Reshaping a small helical binder for ribosomal protein bL21

The starting design is an 83-residue minibinder with three helices. Its first two helices rest against the strands of the target, a long loop runs along a strand edge, and the third helix reaches a neighbouring patch. The target is large ribosomal subunit protein bL21 from Bacteroidota, possibly just one domain of it. Every structure and change in binding described here comes from a computational model, and none is measured.

Target sequence: MFAIVELGGKQFKITEGKKLYIDRLNAELESILEVDKVYLIANDEGVKVGKPIVEGAKVTIKVLEHLKGPKVTVFKKKRRKGYRVKKGFRPYLTKVEVLNIKA

Starting binder: GDEEDKKIIKILKKEIKKLAKQIAALQKEAKKGKNKEEYNKKIRELKIQIKTAAKIIKALENGELYESEEDEEEEELRRRAEQ

Co-folded model of the target and the binder:
Amino acid sequence: MFAIVELGGKQFKITEGKKLYIDRLNAELESILEVDKVYLIANDEGVKVGKPIVEGAKVTIKVLEHLKGPKVTVFKKKRRKGYRVKKGFRPYLTKVEVLNIKA
Amino acid sequence: GDEEDKKIIKILKKEIKKLAKQIAALQKEAKKGKNKEEYNKKIRELKIQIKTAAKIIKALENGELYESEEDEEEEELRRRAEQ
Repeated sequence: MFAIVELGGKQFKITEGKKLYIDRLNAELESILEVDKVYLIANDEGVKVGKPIVEGAKVTIKVLEHLKGPKVTVFKKKRRKGYRVKKGFRPYLTKVEVLNIKA
Repeated sequence: GDEEDKKIIKILKKEIKKLAKQIAALQKEAKKGKNKEEYNKKIRELKIQIKTAAKIIKALENGELYESEEDEEEEELRRRAEQ
């Protein structure tokens, strides 16, 4: 069983009981939040595809930790559309746990 | 992984085909003239579902879908974040 959701402007495939790192949320630690953008839920009984949001879905997450992520190096790319100079930065992240995925 | 993503893409393509068949059936019913707006509303909803599924397929094909971490991967990411 999994869901496809939008969290912090990025799309995630999440599974109940698993943890993930998302872009920093402005929420207190131990807060329980409902995910408002659930695009798909798949389980043993089938697939529910949203219009664009799955109606009646309940997906909850718990805020575990706010942290700065590991240093990310962006390698220079040579393409006609341009390239990026190598630089180091550490993104601000929030660790969350998926408590429940209910269709 | 890539193999799981390919399986999900196959499932979503099959779902899109089912939704398209439902649209064709509703379009046939709408041409009969009774409850035309009700059928058209349902058709619009099914088209949105197809667009949603297609967007997910595109994200999977482009490697743009993030995943929840496995316990081992989560532990490693945590250690790197603390450095």

In the binder's first helix, I8 and L12 touch target F2 and L40, respectively. Its second helix lies along target V49 to P52, while loop residues Y66, S68 and E69 make backbone hydrogen bonds with the target. Each variant is built on the current lead, initially this design, and compared with it. Changed positions always belong to the binder.

Q: Do E to Q at position 45 and Q to V at position 49 leave predicted binding unchanged?

A: No, it drops sharply, and the model cannot place the binder reliably. In the second helix, E45 forms a salt bridge with target K51, and Q49 hydrogen-bonds to the backbone of target V49. The changes remove both the charge and the bonding amide, so either could be responsible.

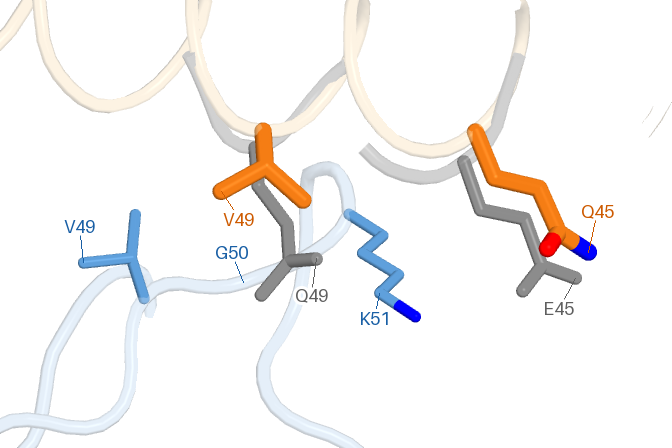
E to Q at 45 and Q to V at 49 near target V49, G50 and K51, with old side chains gray, new ones orange and target residues blue. In every panel, a dashed line is a polar contact in that particular model; only those that persist from model to model count as bonds in the text.

Q: Should R to A at position 80 count as a predicted gain in binding?

A: No, it is neutral, and the lead stays. Alanine keeps this third-helix position in contact with target P70, suggesting that arginine's length and charge add little here.

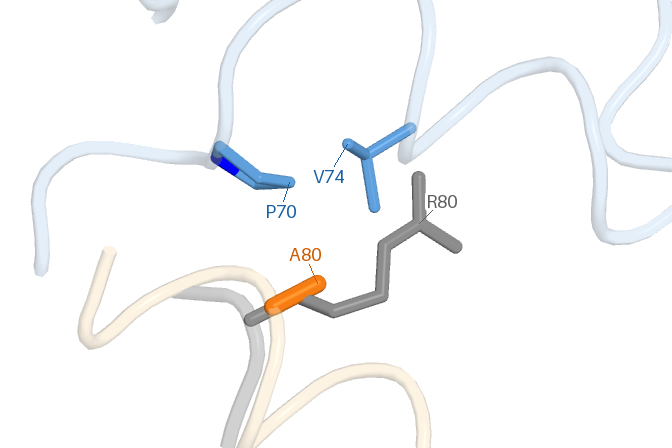
R to A at 80, with target P70 and V74.

Q: Does Q to A at position 49 sacrifice predicted binding strength?

A: Yes, strength falls. Alanine cannot make the hydrogen bond to target V49 and only grazes target V49, G50 and K51. Binder E45 also loses its close fit against target K51. Glutamine's reach and polar tip both seem useful.

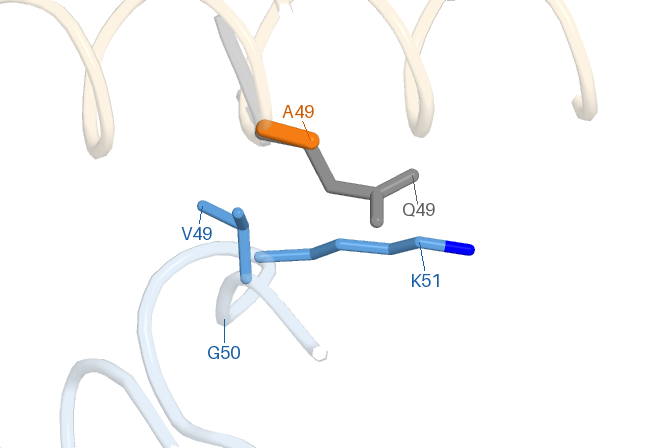
Q to A at 49, with target V49, G50 and K51.

Q: In the model, do L to N at position 12 and Q to Y at position 83 tighten or loosen the complex?

A: They loosen it greatly, leaving no dependable placement. In the lead, L12 rests on target L40, and the backbone of terminal Q83 bonds to target R90. Putting polar asparagine into a hydrophobic contact is a plausible cause, but neither change is tested alone.

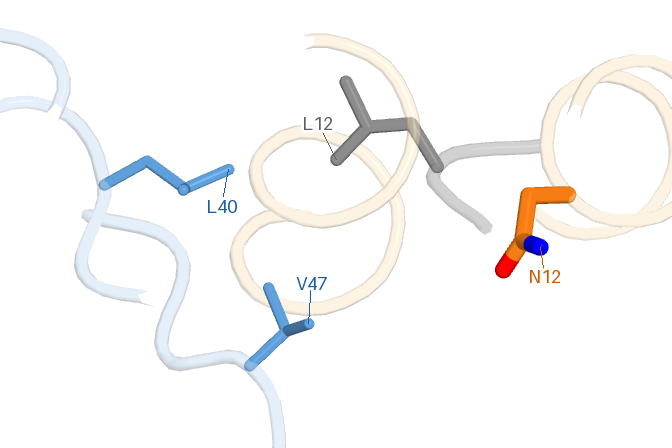
L to N at 12, laid onto the earlier pose, with target L40 and V47.

Q: Is predicted binding the same after E to M at position 15 and L to N at position 65?

A: No, it goes down, and the binder sits differently. Position 15, in the first helix, only brushes the target with either residue. Loop residue L65 nestles among target I4, Q11, F12 and K13, whereas asparagine finds no lasting partner. That lost hydrophobic contact is the likelier explanation.

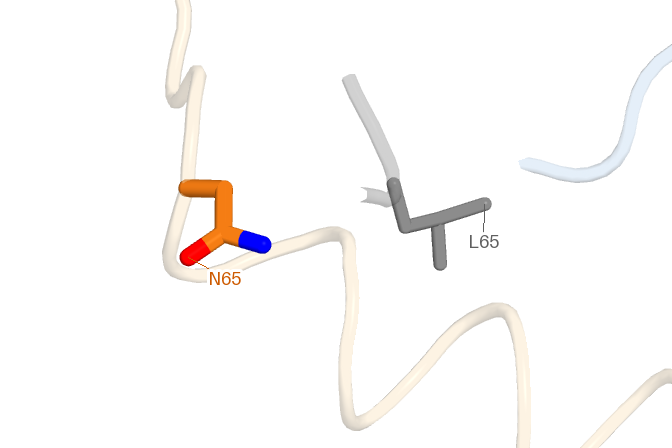
L to N at 65, with the old binder laid onto the new pose and no target residue close enough to draw.

Q: Is L to I at position 65 a gain-of-binding variant in the model?

A: Yes, it gains binding and becomes the current lead. Isoleucine meets the same target residues, but branches closer to the backbone and may fit them better. Elsewhere, binder D5 gains a salt bridge with target K13, T52 settles against target G50, and I56 trades target I4 for Y39.

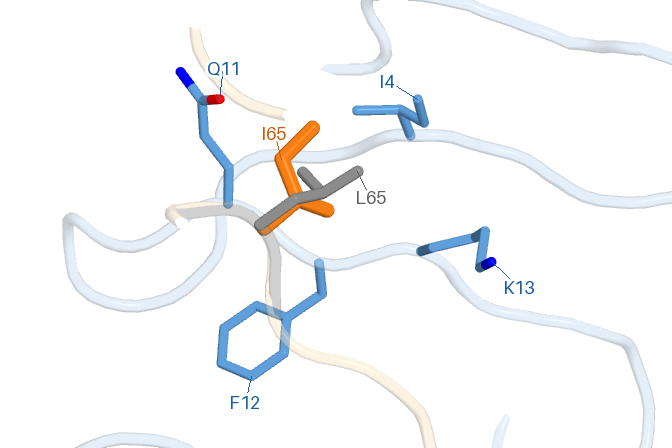
L to I at 65, with target I4, Q11, F12 and K13.

Q: Do I to R at position 11 and E to L at position 69 cost any predicted strength?

A: No, strength improves, and both join the lead. In the first helix, I11 leans on target V47, while the longer arginine hydrogen-bonds to the backbone of target N43 and G46. In the loop, L69 keeps the backbone bond to target K19 and the contact with target Y21, a ring well suited to a nonpolar neighbour. The credit cannot be divided between them.

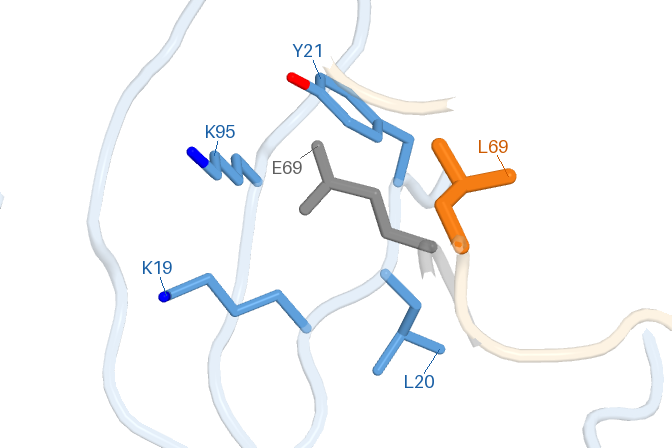
E to L at 69, with target K19, L20, Y21 and K95.

Q: Does D to T at position 71 tighten or loosen the modelled complex?

A: Neither, so the lead is kept. This third-helix position has no persistent contact with the target before or after, which fits the neutral result.

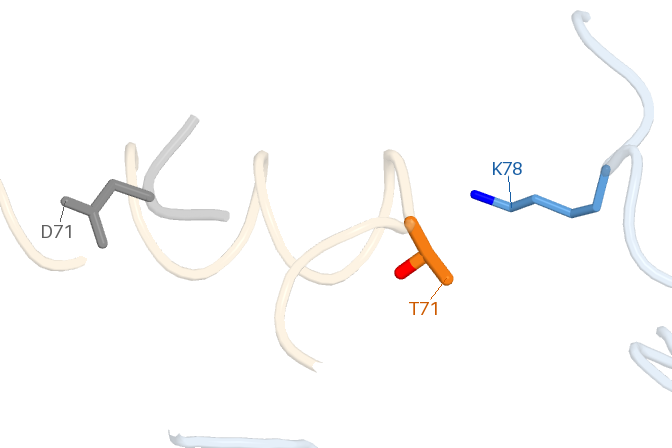
D to T at 71, with the old binder laid onto the new pose and target K78 drawn.

Q: Does A to Y at position 53 leave predicted binding as it is?

A: No, it falls steeply. Alanine, in the second helix, just reaches target V49. Tyrosine presses against it, but the binder shifts. Despite new contacts elsewhere, E4 loses its salt bridge with target K13 and R11 its bond to target N43. The ring is probably too bulky for this spot.

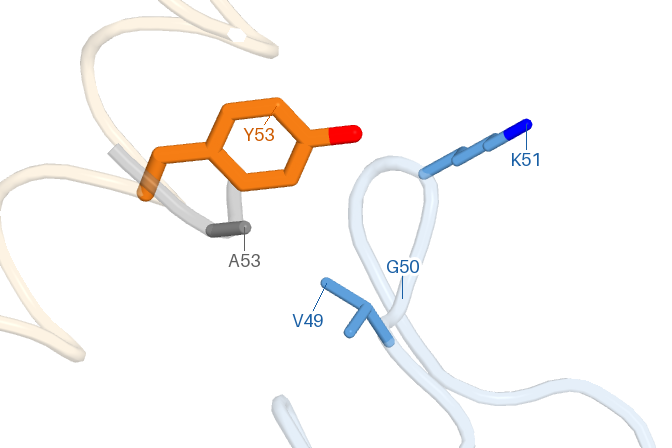
A to Y at 53, with target V49, G50 and K51.

Q: Should A to Q at position 81 be considered a predicted gain?

A: No, binding is neutral, and alanine stays. The backbone bond from this third-helix position to target R90 gives way to glancing contacts with target Y21, L67 and K68. Apparently that bond is dispensable.

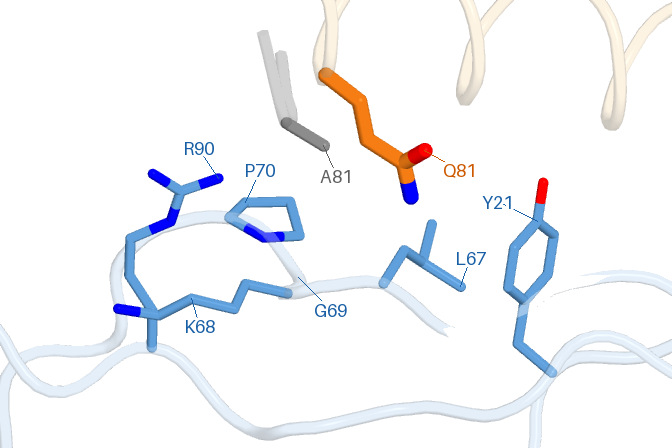
A to Q at 81, with target Y21, L67, K68 and R90.

Q: Do I to L at position 8 and L to F at position 77 sacrifice predicted strength?

A: No, strength rises, and this variant becomes the lead. L8 keeps the contact with target F2 but lets go of target K13. In the third helix, L77 touches only target Y21, while phenylalanine also reaches target P70 and L93. Nearby, binder E74 gains a hydrogen bond to target Y21. Fuller coverage of this hydrophobic patch is an appealing explanation, though position 8 may contribute.

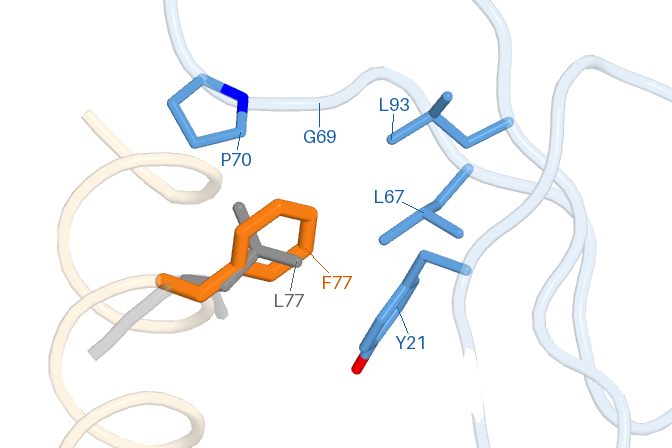
L to F at 77, with target Y21, P70 and L93.

Q: In the model, does I to V at position 65 tighten or loosen the complex?

A: Neither, and the lead keeps isoleucine. The shorter valine still meets target Q11, F12 and K13 but no longer reaches target I4. Binder I56 picks up that contact, perhaps compensating.

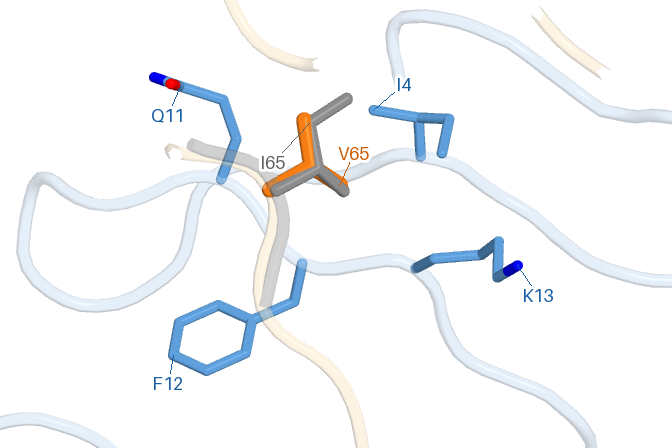
I to V at 65, with target I4, Q11, F12 and K13.

Q: Do A to F at position 53 and I to A at position 56 leave predicted binding unchanged?

A: No, it plunges, and the model finds no convincing arrangement. In the lead, A53 sits against target V49, and I56 covers target Y39 and L40. Another ring at 53 may crowd the interface, while alanine at 56 removes hydrophobic bulk. Their effects cannot be separated.

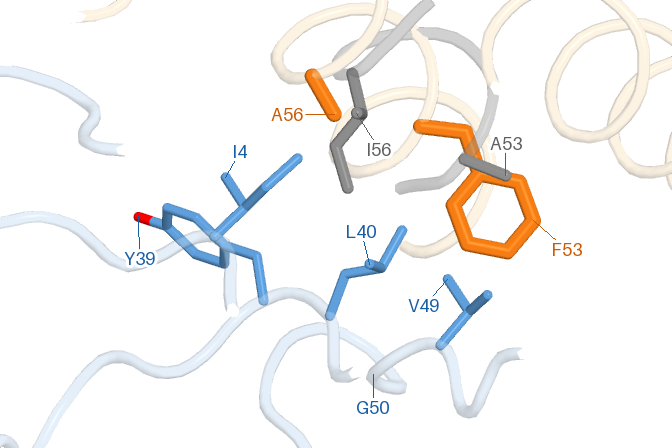
A to F at 53 and I to A at 56, with target Y39, L40 and V49.

Q: Does Q to H at position 49 count as a gain in modelled binding?

A: No, it is a large loss. Histidine keeps the hydrogen bond to target V49 and the contact with target K51, but no longer lies snugly against that valine. Binder E15 also loses touch with target V47. These modest differences do not fully explain the drop, though they suggest the hydrogen bond alone is not enough.

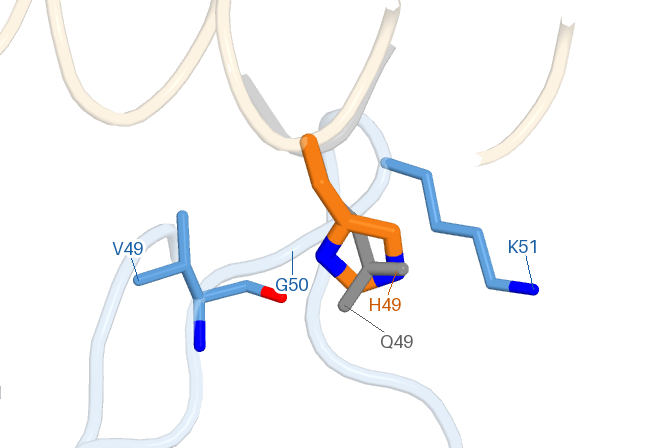
Q to H at 49, with target V49, G50 and K51.

Q: Do I to T at position 48 and T to V at position 52 give up predicted strength?

A: No, strength is preserved, and the lead stands. In the second helix, T48 still touches target K51 and P52. V52 stays against target V49 and P52, but lacks the hydroxyl that bonds to the backbone of target G50. That bond appears expendable in this pairing.

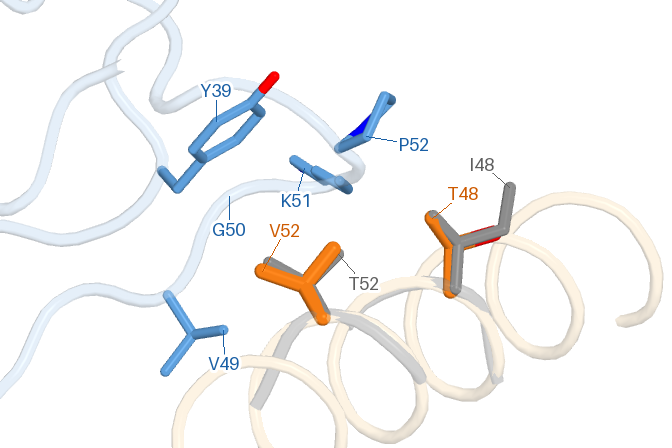
I to T at 48 and T to V at 52, with target V49, G50, K51 and P52.

Q: Do E to R at position 4 and A to L at position 53 tighten or loosen the modelled complex?

A: Neither, so they are not carried forward. Arginine in the first helix forfeits the salt bridge with target K13, while leucine maintains the contact with target V49. Position 53 can seemingly take something larger than alanine, although opposing effects could be cancelling.

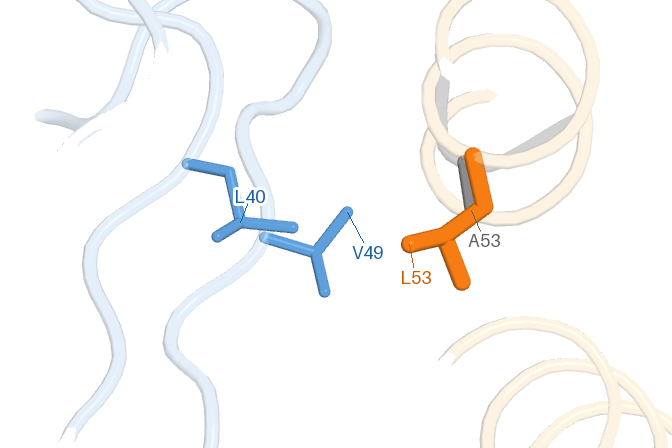
A to L at 53, with target L40 and V49.

The best design overall carries I to L at 8, I to R at 11, L to I at 65, E to L at 69 and L to F at 77. It is predicted to bind far better than the start, and the model is confident in its interface.

Final binder: GDEEDKKLIKRLKKEIKKLAKQIAALQKEAKKGKNKEEYNKKIRELKIQIKTAAKIIKALENGEIYESLEDEEEEEFRRRAEQ

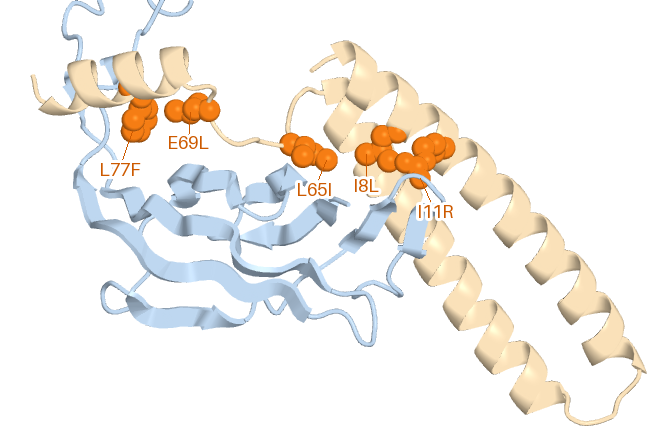
The final complex, with the target pale blue, the binder pale orange and side chains that differ from the start as orange spheres.

For this target, the predictions favor glutamine at binder position 49, where it both fits against target V49 and bonds to its backbone. At 65 they favor isoleucine or valine, beside target Q11 to K13 and next to the backbone pairing made by binder Y66. With less certainty, since the changes come in pairs, they favor arginine at 11 for the backbone of target N43 and G46, leucine at 69 and phenylalanine at 77 around target Y21, and hydrophobic residues at 8, 12 and 56.

Positions 71, 80 and 81 look tolerant, as do 48 and 52 for the pair tried. The predictions argue against alanine or histidine at 49, aromatic rings at 53 and, more tentatively, asparagine at 12 or 65.